Refining an antibody against an integrase zinc-binding domain-containing protein

The starting design is an antibody Fv modelled against the integrase zinc-binding domain-containing protein of Paragonimus skrjabini miyazakii, or possibly just one domain of it. All structures and outcomes here come from computation rather than measurement.

Target sequence: MEKLEEQIRNGWPDNARQVSEIIRPYFKVRDELTIDSGLVFRGERLVIPRAARKLTMQEVHRSHLGVGSCTRCAKNTVYWPGMTSHIKGFVSTCTVCKQYKTRQPNELLRNEHHPQMIASM

Starting design: VH: QVQLVQSGAEVKKPGSSVKVSCKASGGTFSNGAISWVRQAPGQGLEWMGGITLLRGTTNYAQKFQGRVTITADESTSTAYMELSSLRSEDTAVYYCARGRGNQSTGTLGVWGQGTTVTVSS VL: QSVLTQPPSVSEAPRQRVTISCSGSSSNIGSYSVNWYQQLPGKAPKLLIYYNNNRRSGVSDRFSGSKSGTSASLAISGLQSEDEADYYCAAYDSSLDAAVFGGGTQLTVL

Backbone model:
């Protein structure tokens, strides 16, 4: 994250090959990146550092919704390169969802999701 | 391509305020940043502050904190700089400039023509 | 005084090479990229070099930038009378949370 903040403050070269490998995944969205109160944003979405991505995916999937719902929720609030496929992988390997689907096909739990996340969706 | 056109010259009395406009054309006004830089007669360039267009985040040089207000109006593609409590040493040419990134502290690729403000007793 | 230090003036004969220095600190040039601006008499500044050594589109390859430690240089080779201008270095400064400019260097082509 510190390298990304440095890049944002320095501005962007014309070509992605002119930035470091760590930063290059952000080049395509460079025009949407800002620093605000020590945090990096893509528009209104908070950019999540690598170290916090797993924890963030755990929070997005807390209600054990499917890939589509988790992706939609995340896209409204957070960002990192490859986020959509990382969420797919995370949800695909969730053992709770596998147990729930096997035990209760075609049924949805009432009151199972975070009300705030459902409302924000 | 992108052009910045500033409001006309002003003559002001000490203690009053001035508001200079900076209208962008030929590009988007939904992202990027607008900076304000002044130049007193025979002197160098002095960064005053700026605003990011995506989030409206302002940043002011400490020297001008409390006297400068920078705003932007997306509907008219216009940024404004207001300097209050004017003194004779505020006599300068005031430039707006736009950079490649969304940080007003960064590279300034496009400059307005300048607005001369004269503060005389 | 200016946060970034530049010589007040430099001069050199036509077709020769001149360098303009810019001295800063670890809070600015030591950590962040340097931009260079040219200001012709009576005109707004114009970006020449960004990100230490990248020439802006349309800028002659006679202009080059470099950075080492807390110092930067603008070099102009093959000097022409049209190069007579004021030149400013600039960078972000983290201790001030602000953009900072050098005091400017007046180039005279003899």
């Amino acid at each position: 994250m510190e390298k990304l903040e440095e890049q944002i403050r320095n501005g962007w070269p014309d070509n992605a090959r002119q930035v470091s490998e760590i930063i290059r995944p952000y080049f395509k969205v460079r025009d949407e990146l800002t620093i605000d109160s020590g945090l990096v944003f893509r528009g209104e979405r908070l950019v999540i550092p690598r170290a916090a991505r797993k924890l963030t995916m755990q929070e997005v999937h807390r209600s054990h919704l499917g890939v589509g719902s988790c992706t939609r929720c995340a896209k409204n609030t957070v960002y990192w390169p490859g986020m959509t496929s990382h969420i797919k992988g995370f949800v695909s390997t969730c053992t709770v969802c596998k147990q729930y689907k096997t035990r209760q096909p075609n049924e949805l739990l009432r009151n199972e999701h975070h009300p705030q996340m459902i409302a924000s969706m | 391509q992108v052009q910045l056109v500033q409001s006309g010259a002003e003559v002001k009395k000490p203690g009053s305020s001035v508001k200079v406009s900076c209208k962008a054309s030929g590009g988007t006004f939904s992202n990027g940043a607008i900076s304000w830089v002044r130049q007193a007669p025979g002197q160098g360039l002095e960064w005053m502050g700026g605003i990011t267009l995506l989030r409206g985040t302002t940043n002011y040089a400490q020297k001008f904190q409390g006297r400068v207000t920078i705003t932007a109006d997306e509907s008219t593609s216009t940024a404004y700089m207001e300097l209050s409590s004017l003194r004779s040493e505020d006599t300068a040419v005031y430039y707006c400039a736009r950079g490649r990134g969304n940080q007003s502290t960064g590279t300034l690729g496009v400059w307005g023509q300048g607005t001369t403000v004269t503060v005389s007793s | 005084q200016s946060v970034l230090t530049q010589p007040p003036s430099v001069s050199e004969a036509p077709r020769q090479r001149v360098t303009i220095s810019c001295s800063g600190s670890s809070s600015n040039i030591g950590s962040y990229s340097v931009n260079w601006y040219q200001q012709l008499p009576g005109k707004a500044p114009k970006l020449l070099i960004y990100y230490n050594n990248n020439r802006r589109s349309g800028v002659s390859d006679r202009f080059s930038g470099s950075k080492s430690g807390t110092s930067a240089s603008l070099a102009i080779s093959g000097l022409q009378s049209e190069d007579e201008a004021d030149y400013y270095c600039a960078a972000y400064d983290s201790s001030l949370d602000a953009a900072v400019f050098g005091g400017g260097t007046q180039l005279t082509v003899l």

Numbering runs sequentially along each chain; binder residues carry VH or VL, and residues without either belong to the target. VH covers a stretch of helix and strand: VH Asn102 hydrogen-bonds to the backbone of Asp31 and Leu33, while VH Arg55 forms salt bridges with Asp36 and Glu44. VL meets the helix bearing Arg9 and Asn10. Each variant is compared with the parent sequence, the best design so far.

1. Q: If VH N102Q were the only difference from the starting design, would predicted binding remain the same? A: No, it would increase. This CDR-H3 amide keeps its hydrogen bond to the Asp31 backbone and loses the one to Leu33, but now lies against Glu32 and Leu33 as well as Thr34. The longer reach may explain the gain. The mutation is carried forward.

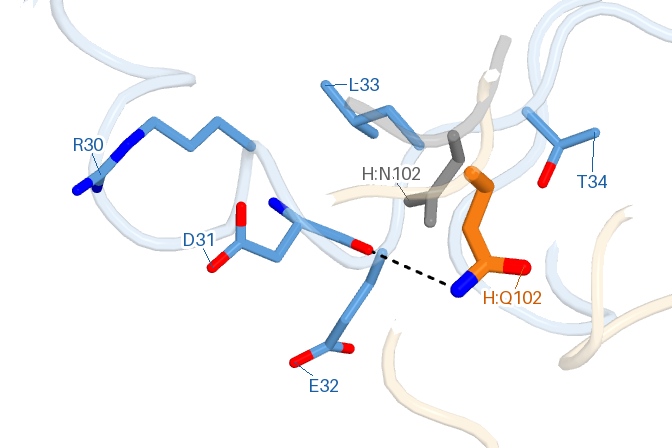
VH N102Q beside target Arg30 to Thr34, with the old side chain gray, the new one orange and target residues blue. The close-ups each come from a single predicted structure, whose polar contacts are dashed; some don't hold up in repeat predictions, and the text doesn't count them.

2. Q: Does VH T52H make this a better or a worse binder in the prediction? A: A worse one. Both threonine and histidine rest against Thr34 from CDR-H2, but VH Arg55 loses contact with Gly43. The ring may be an awkward fit here. The parent sequence stays.

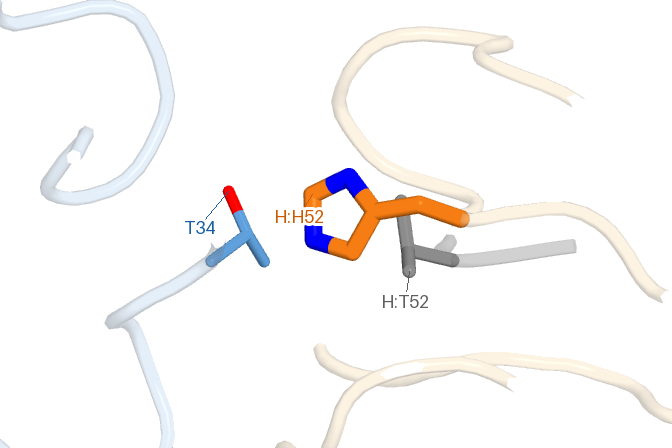
VH T52H beside target Thr34.

3. Q: How would VH S30R + VL Y32D + VL S33I change the modelled interaction? A: It would weaken it greatly, leaving no reliable placement. In the parent sequence, VL Tyr32 leans on Arg9, VL Ser33 hydrogen-bonds to Asn10, and VH Ser30 has no lasting contact. No single mutation can be blamed, and all are dropped.

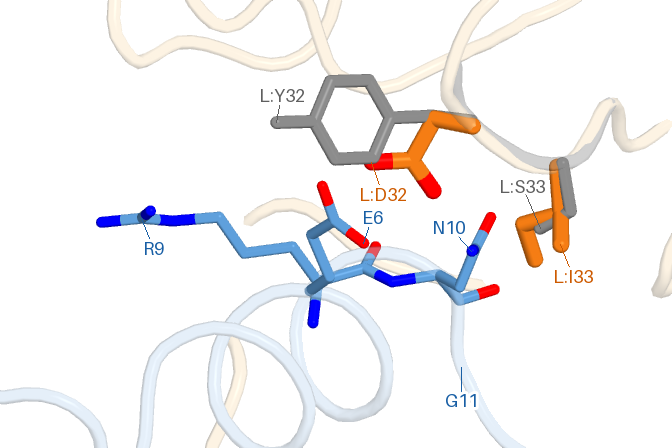
VL Y32D + VL S33I laid onto the parent's pose, near target Glu6, Arg9, Asn10 and Gly11.

4. Q: Would VL R56H help or hurt predicted binding? A: Neither, really. Neither side chain steadily reaches the target from this CDR-L2 position, which probably explains the tolerance, although VH Gln103 gains a hydrogen bond to Arg9. The parent sequence is retained.

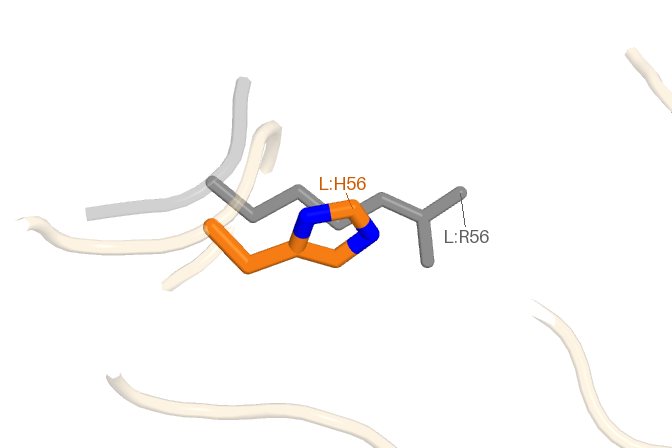
VL R56H, with no target residue close enough to draw.

5. Q: With VH Q102L as the only difference, would predicted binding hold steady? A: No, it would fall sharply, and the binder can no longer be placed with confidence. Leucine is close to glutamine in size, but its side chain cannot hydrogen-bond to the Asp31 backbone. This spot seems to need a polar group, and glutamine stays.

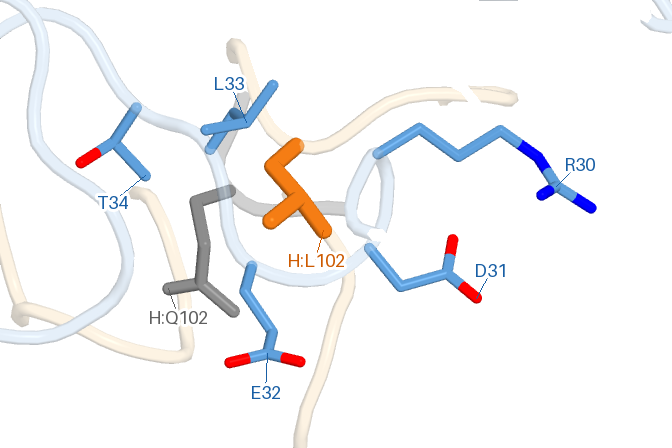
VH Q102L beside target Arg30 to Thr34.

6. Q: Is the binder expected to be better or worse with VH R55Y + Q102L + Q103F? A: Much worse, with no dependable pose. Tyrosine cannot reproduce the salt bridges to Asp36 and Glu44, and phenylalanine replaces a glutamine lying against Ile8 and Arg9. Since VH Q102L was very damaging alone, this discarded variant says little about the other mutations.

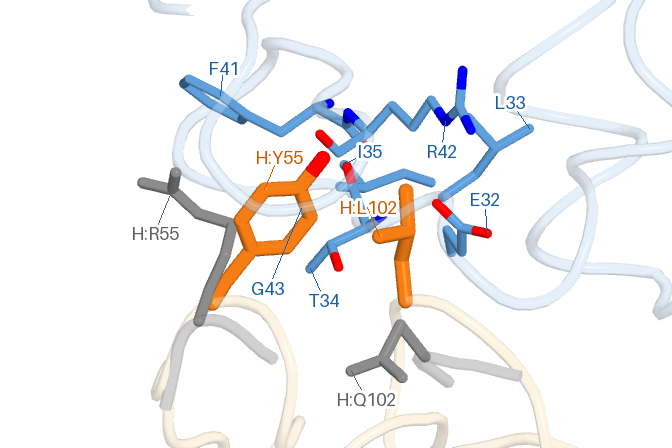
VH R55Y + Q102L laid onto the parent's pose, near target Glu32 to Ile35 and Phe41 to Gly43.

7. Q: How would VH G101V alter the predicted interaction? A: It would weaken it greatly. Glycine only grazes Asp31, and valine adds just faint contact with Trp12 and Arg30. Meanwhile VH Gln102 loses its hydrogen bond to Asp31, and VH Thr57 its packing against Asp36. A branched side chain may distort CDR-H3 where glycine lets it turn. Glycine stays.

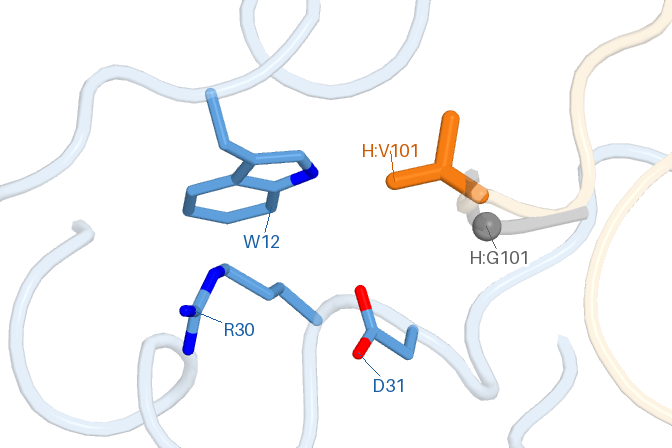
VH G101V near target Trp12, Arg30 and Asp31.

8. Q: Would VH T58A + VH Q102N + VL D97N help or hurt in the model? A: Hurt. VH Asn102 recovers its hydrogen bond to Leu33 but gives up glutamine's broader packing, undoing the first variant's mutation. VH position 58 has no steady contact either way, and VL Asn97 merely brushes Arg9. The reversion could explain the decline, though it is not isolated here. Nothing is kept.

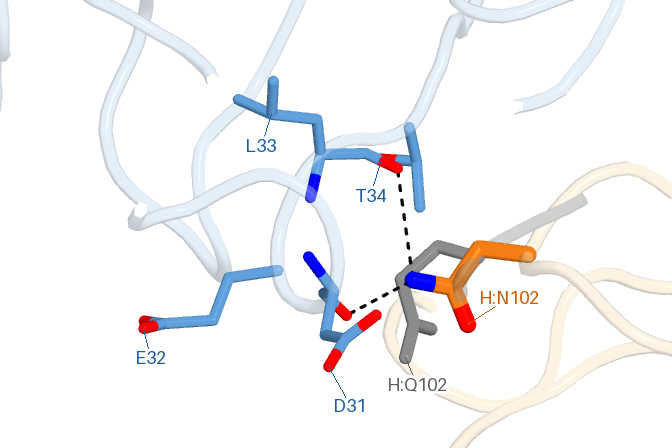
VH Q102N beside target Asp31 to Thr34.

9. Q: If VH L54I + VH Q102N + VL Y32D + VL N54L were introduced, would predicted binding remain the same? A: No, it would increase, and the pose shifts. In CDR-L1, VL Asp32 replaces aromatic packing against Arg9 with a salt bridge, despite sitting near the like-charged Glu6. VH Ile54 keeps the contact with Glu32 and trades Gly43 for Thr34, VH Asn102 again bonds to the Asp31 and Leu33 backbone, and VL Leu54 loses a slight contact with Pro13 and Asp14. VH Arg100 gains a hydrogen bond to the Asn10 backbone. The charge pairing plausibly helps, but credit belongs to the set, which is carried forward whole.

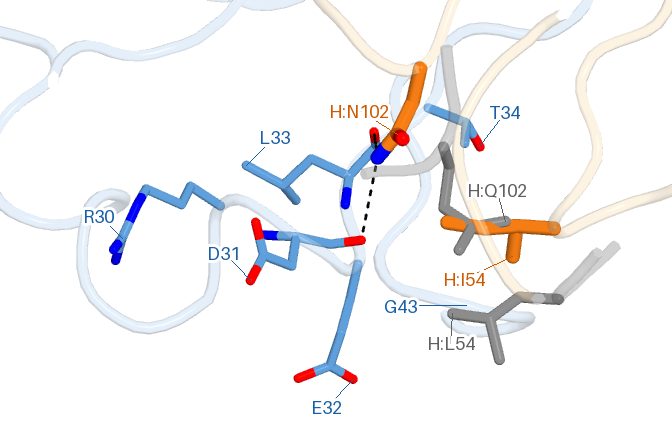
VH Q102N + L54I near target Arg30 to Thr34 and Gly43.

10. Q: Do VH S104P + VL S33I + VL R56H make a better or a worse predicted binder? A: A better one. VL Ile33 exchanges serine's hydrogen bonds to Glu6 and Asn10 for packing against both. The other two positions have no steady contact, yet CDR-H3 settles differently: VH Arg100 reaches Gly11 and the Trp12 backbone, and VH Asn102 pairs backbone to backbone with Ile8. Proline may stiffen the loop favorably, though its effect is not separated. All three are kept. The parent sequence now holds both VL mutations of variant 3, suggesting that VH S30R or the earlier background caused that loss.

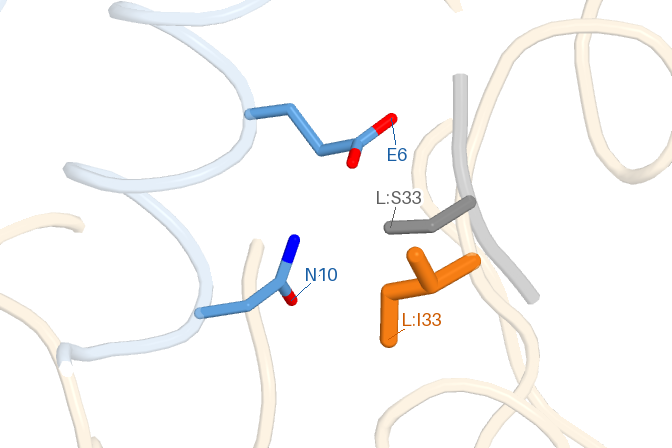
VL S33I beside target Glu6 and Asn10.

11. Q: How would VH G101E + VH Q103W + VL D32W + VL Y51S affect the computed interaction? A: It would weaken it severely, leaving the pose uncertain. Larger side chains replace the glycine beside Ile8 to Gly11 and the glutamine bonded to the Ile35 backbone. VL loses the charge that pairs with Arg9 and the tyrosine that bonds to Gln7 and Gly11. Crowding and lost polar contacts could both contribute. The parent sequence stands.

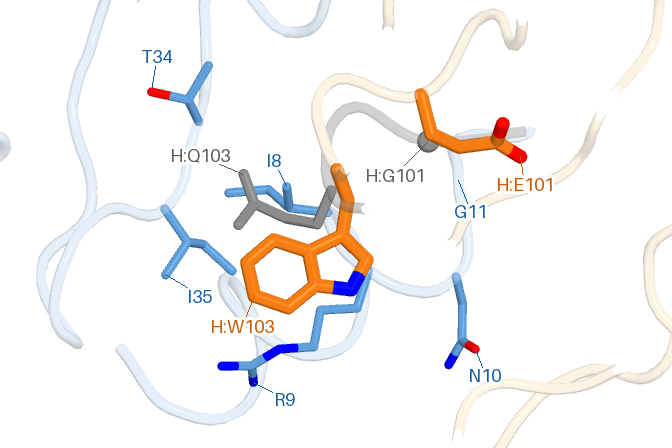
VH Q103W + G101E near target Ile8 to Gly11, Thr34 and Ile35.

12. Q: Would VH N31D + R55G + G101R + T107L be expected to help or hurt? A: Hurt badly; no trustworthy pose emerges. The variant puts an acid near Asp31, removes the arginine serving Asp36 and Glu44, fills the glycine position and takes away a threonine that hydrogen-bonds to Asn10. Any of these might matter, and none is adopted.

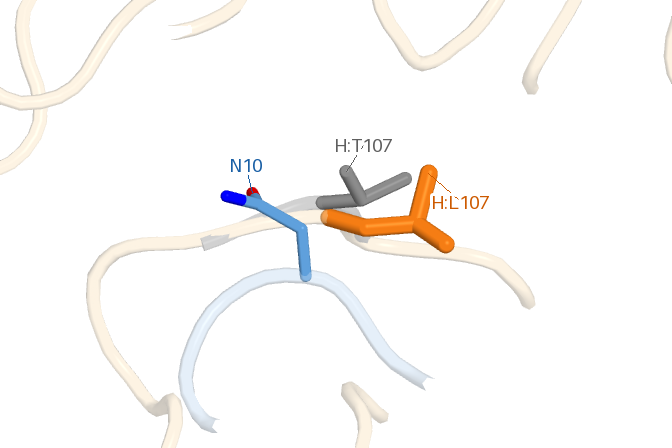
VH T107L laid onto the parent's pose, beside target Asn10.

13. Q: Would predicted binding remain the same after VL D32N + I33P + N35D + Y51N? A: No, it would decrease. Neutral VL Asn32 loses the Arg9 salt bridge, VL Pro33 touches Glu6 but not Asn10, and VL Asp35 loses a faint contact with Asn10. VL Asn51 bonds to Asn10 but lacks tyrosine's links to Gln7 and Gly11. The grip on this helix appears to loosen, and the variant is set aside.

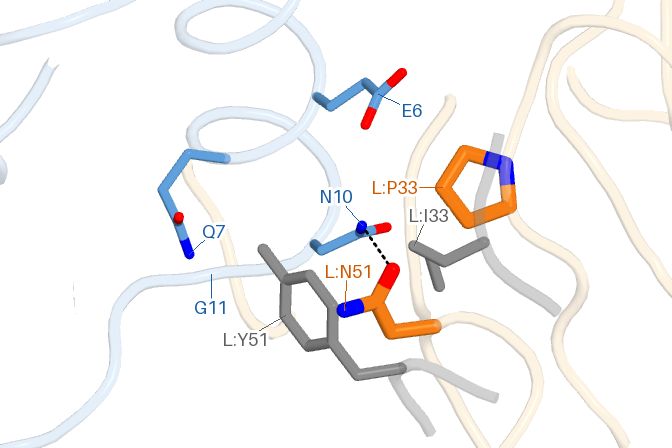
VL Y51N + I33P near target Glu6, Gln7, Asn10 and Gly11.

14. Q: Is the modelled binder better or worse with VH T58A + VH G109D + VL D32Y + VL I33S? A: Much worse. CDR-L1 returns to its starting residues, with tyrosine lying against Glu6 and Arg9 in place of the salt bridge, and serine bonding to Asn10. VH Arg100 trades Asn10 and Gly11 for a salt bridge with Asp14, and VH Asn102 loses its pairing with Ile8. The reversions may be responsible, but the VH mutations, though out of steady contact, could act indirectly. None is kept.

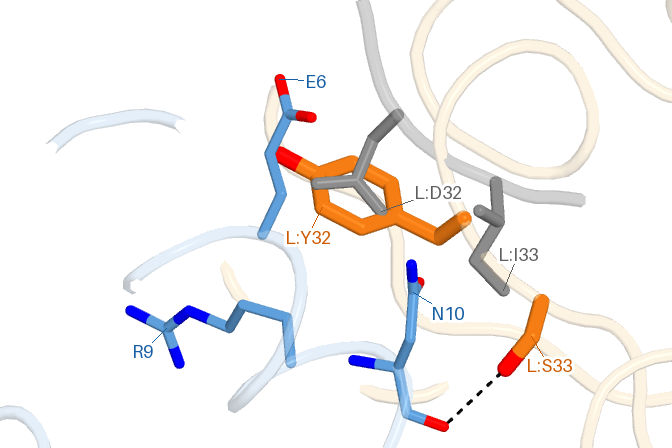
VL D32Y + I33S near target Glu6, Arg9 and Asn10.

15. Q: How would VH T52I + VH I54L + VL L54N change the predicted interaction? A: It likely wouldn't change it. VH Ile52 sits more firmly against Thr34 than threonine does, VH Leu54 covers Glu32 and Thr34 just as isoleucine does, and VL position 54 stays clear of the target. These sites seem to accept modest swaps. The parent sequence remains.

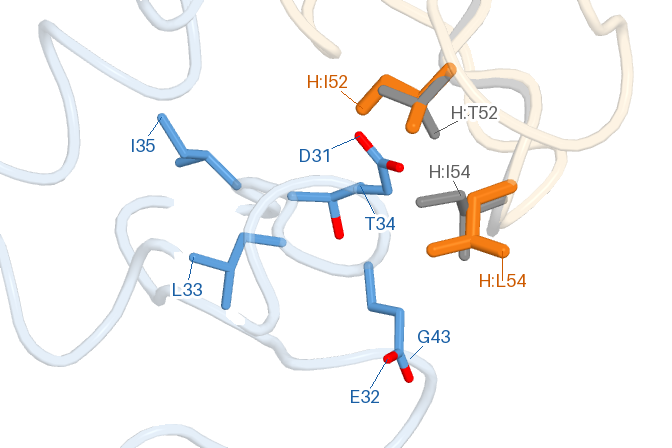
VH I54L + T52I near target Asp31 to Ile35 and Gly43.

16. Q: Would VH N102Q + VL I33T + VL Y92K help or hurt predicted binding? A: Hurt greatly, with no convincing placement. VH Asn102 in the parent sequence bonds to the backbone of Ile8, Arg30, Asp31 and Leu33, and glutamine, helpful earlier, may no longer fit. Alternatively, threonine may cover Glu6 and Asn10 less well, or lysine may repel Arg9 where tyrosine lay against it. The variant is dropped.

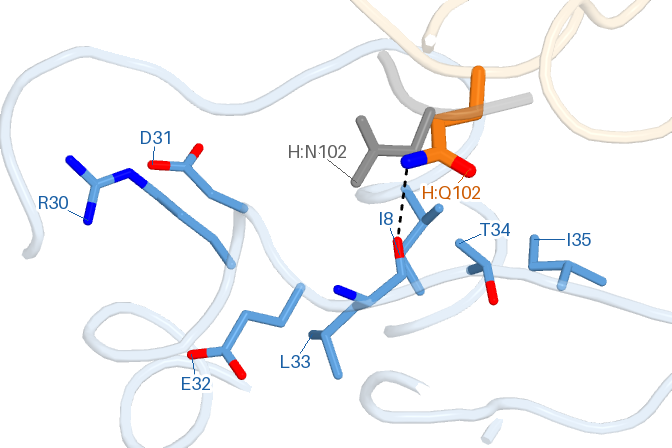
VH N102Q near target Ile8 and Arg30 to Ile35.

The best design overall is variant 10, predicted to bind far better than the start. It carries VH L54I + S104P and VL Y32D + S33I + N54L + R56H, and its modelled interface is confident.

Final design: VH: QVQLVQSGAEVKKPGSSVKVSCKASGGTFSNGAISWVRQAPGQGLEWMGGITLIRGTTNYAQKFQGRVTITADESTSTAYMELSSLRSEDTAVYYCARGRGNQPTGTLGVWGQGTTVTVSS VL: QSVLTQPPSVSEAPRQRVTISCSGSSSNIGSDIVNWYQQLPGKAPKLLIYYNNLRHSGVSDRFSGSKSGTSASLAISGLQSEDEADYYCAAYDSSLDAAVFGGGTQLTVL

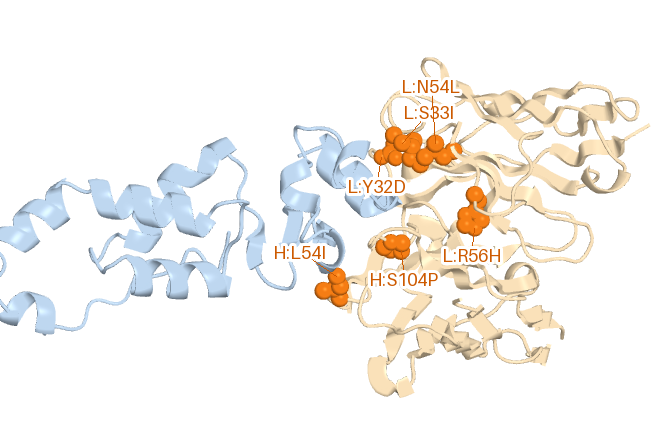
The final complex, with the target pale blue, the binder pale orange and side chains that differ from the start as orange spheres.

What does this target want? The predictions favor a CDR-H3 that hydrogen-bonds to exposed backbone on both the Ile8 to Trp12 and Arg30 to Ile35 stretches. Glycine at VH 101 and an amide at VH 102 have the most direct support, with the choice of asparagine or glutamine apparently depending on the surroundings. VH Arg100, Gln103 and Thr107 supply further polar contacts.

Around that loop, the predictions favor arginine at VH 55 for Asp36 and Glu44, an aliphatic residue at VH 54 over Glu32 and Thr34, an acid at VL 32 for Arg9, isoleucine at VL 33 against Glu6 and Asn10, and tyrosines at VL 51 and 92. These preferences rest on contacts and combined mutations, so they are less certain. The computed outcomes argue against adding a side chain at VH 101, a nonpolar residue at VH 102 or histidine at VH 52, and against removing several polar contacts at once.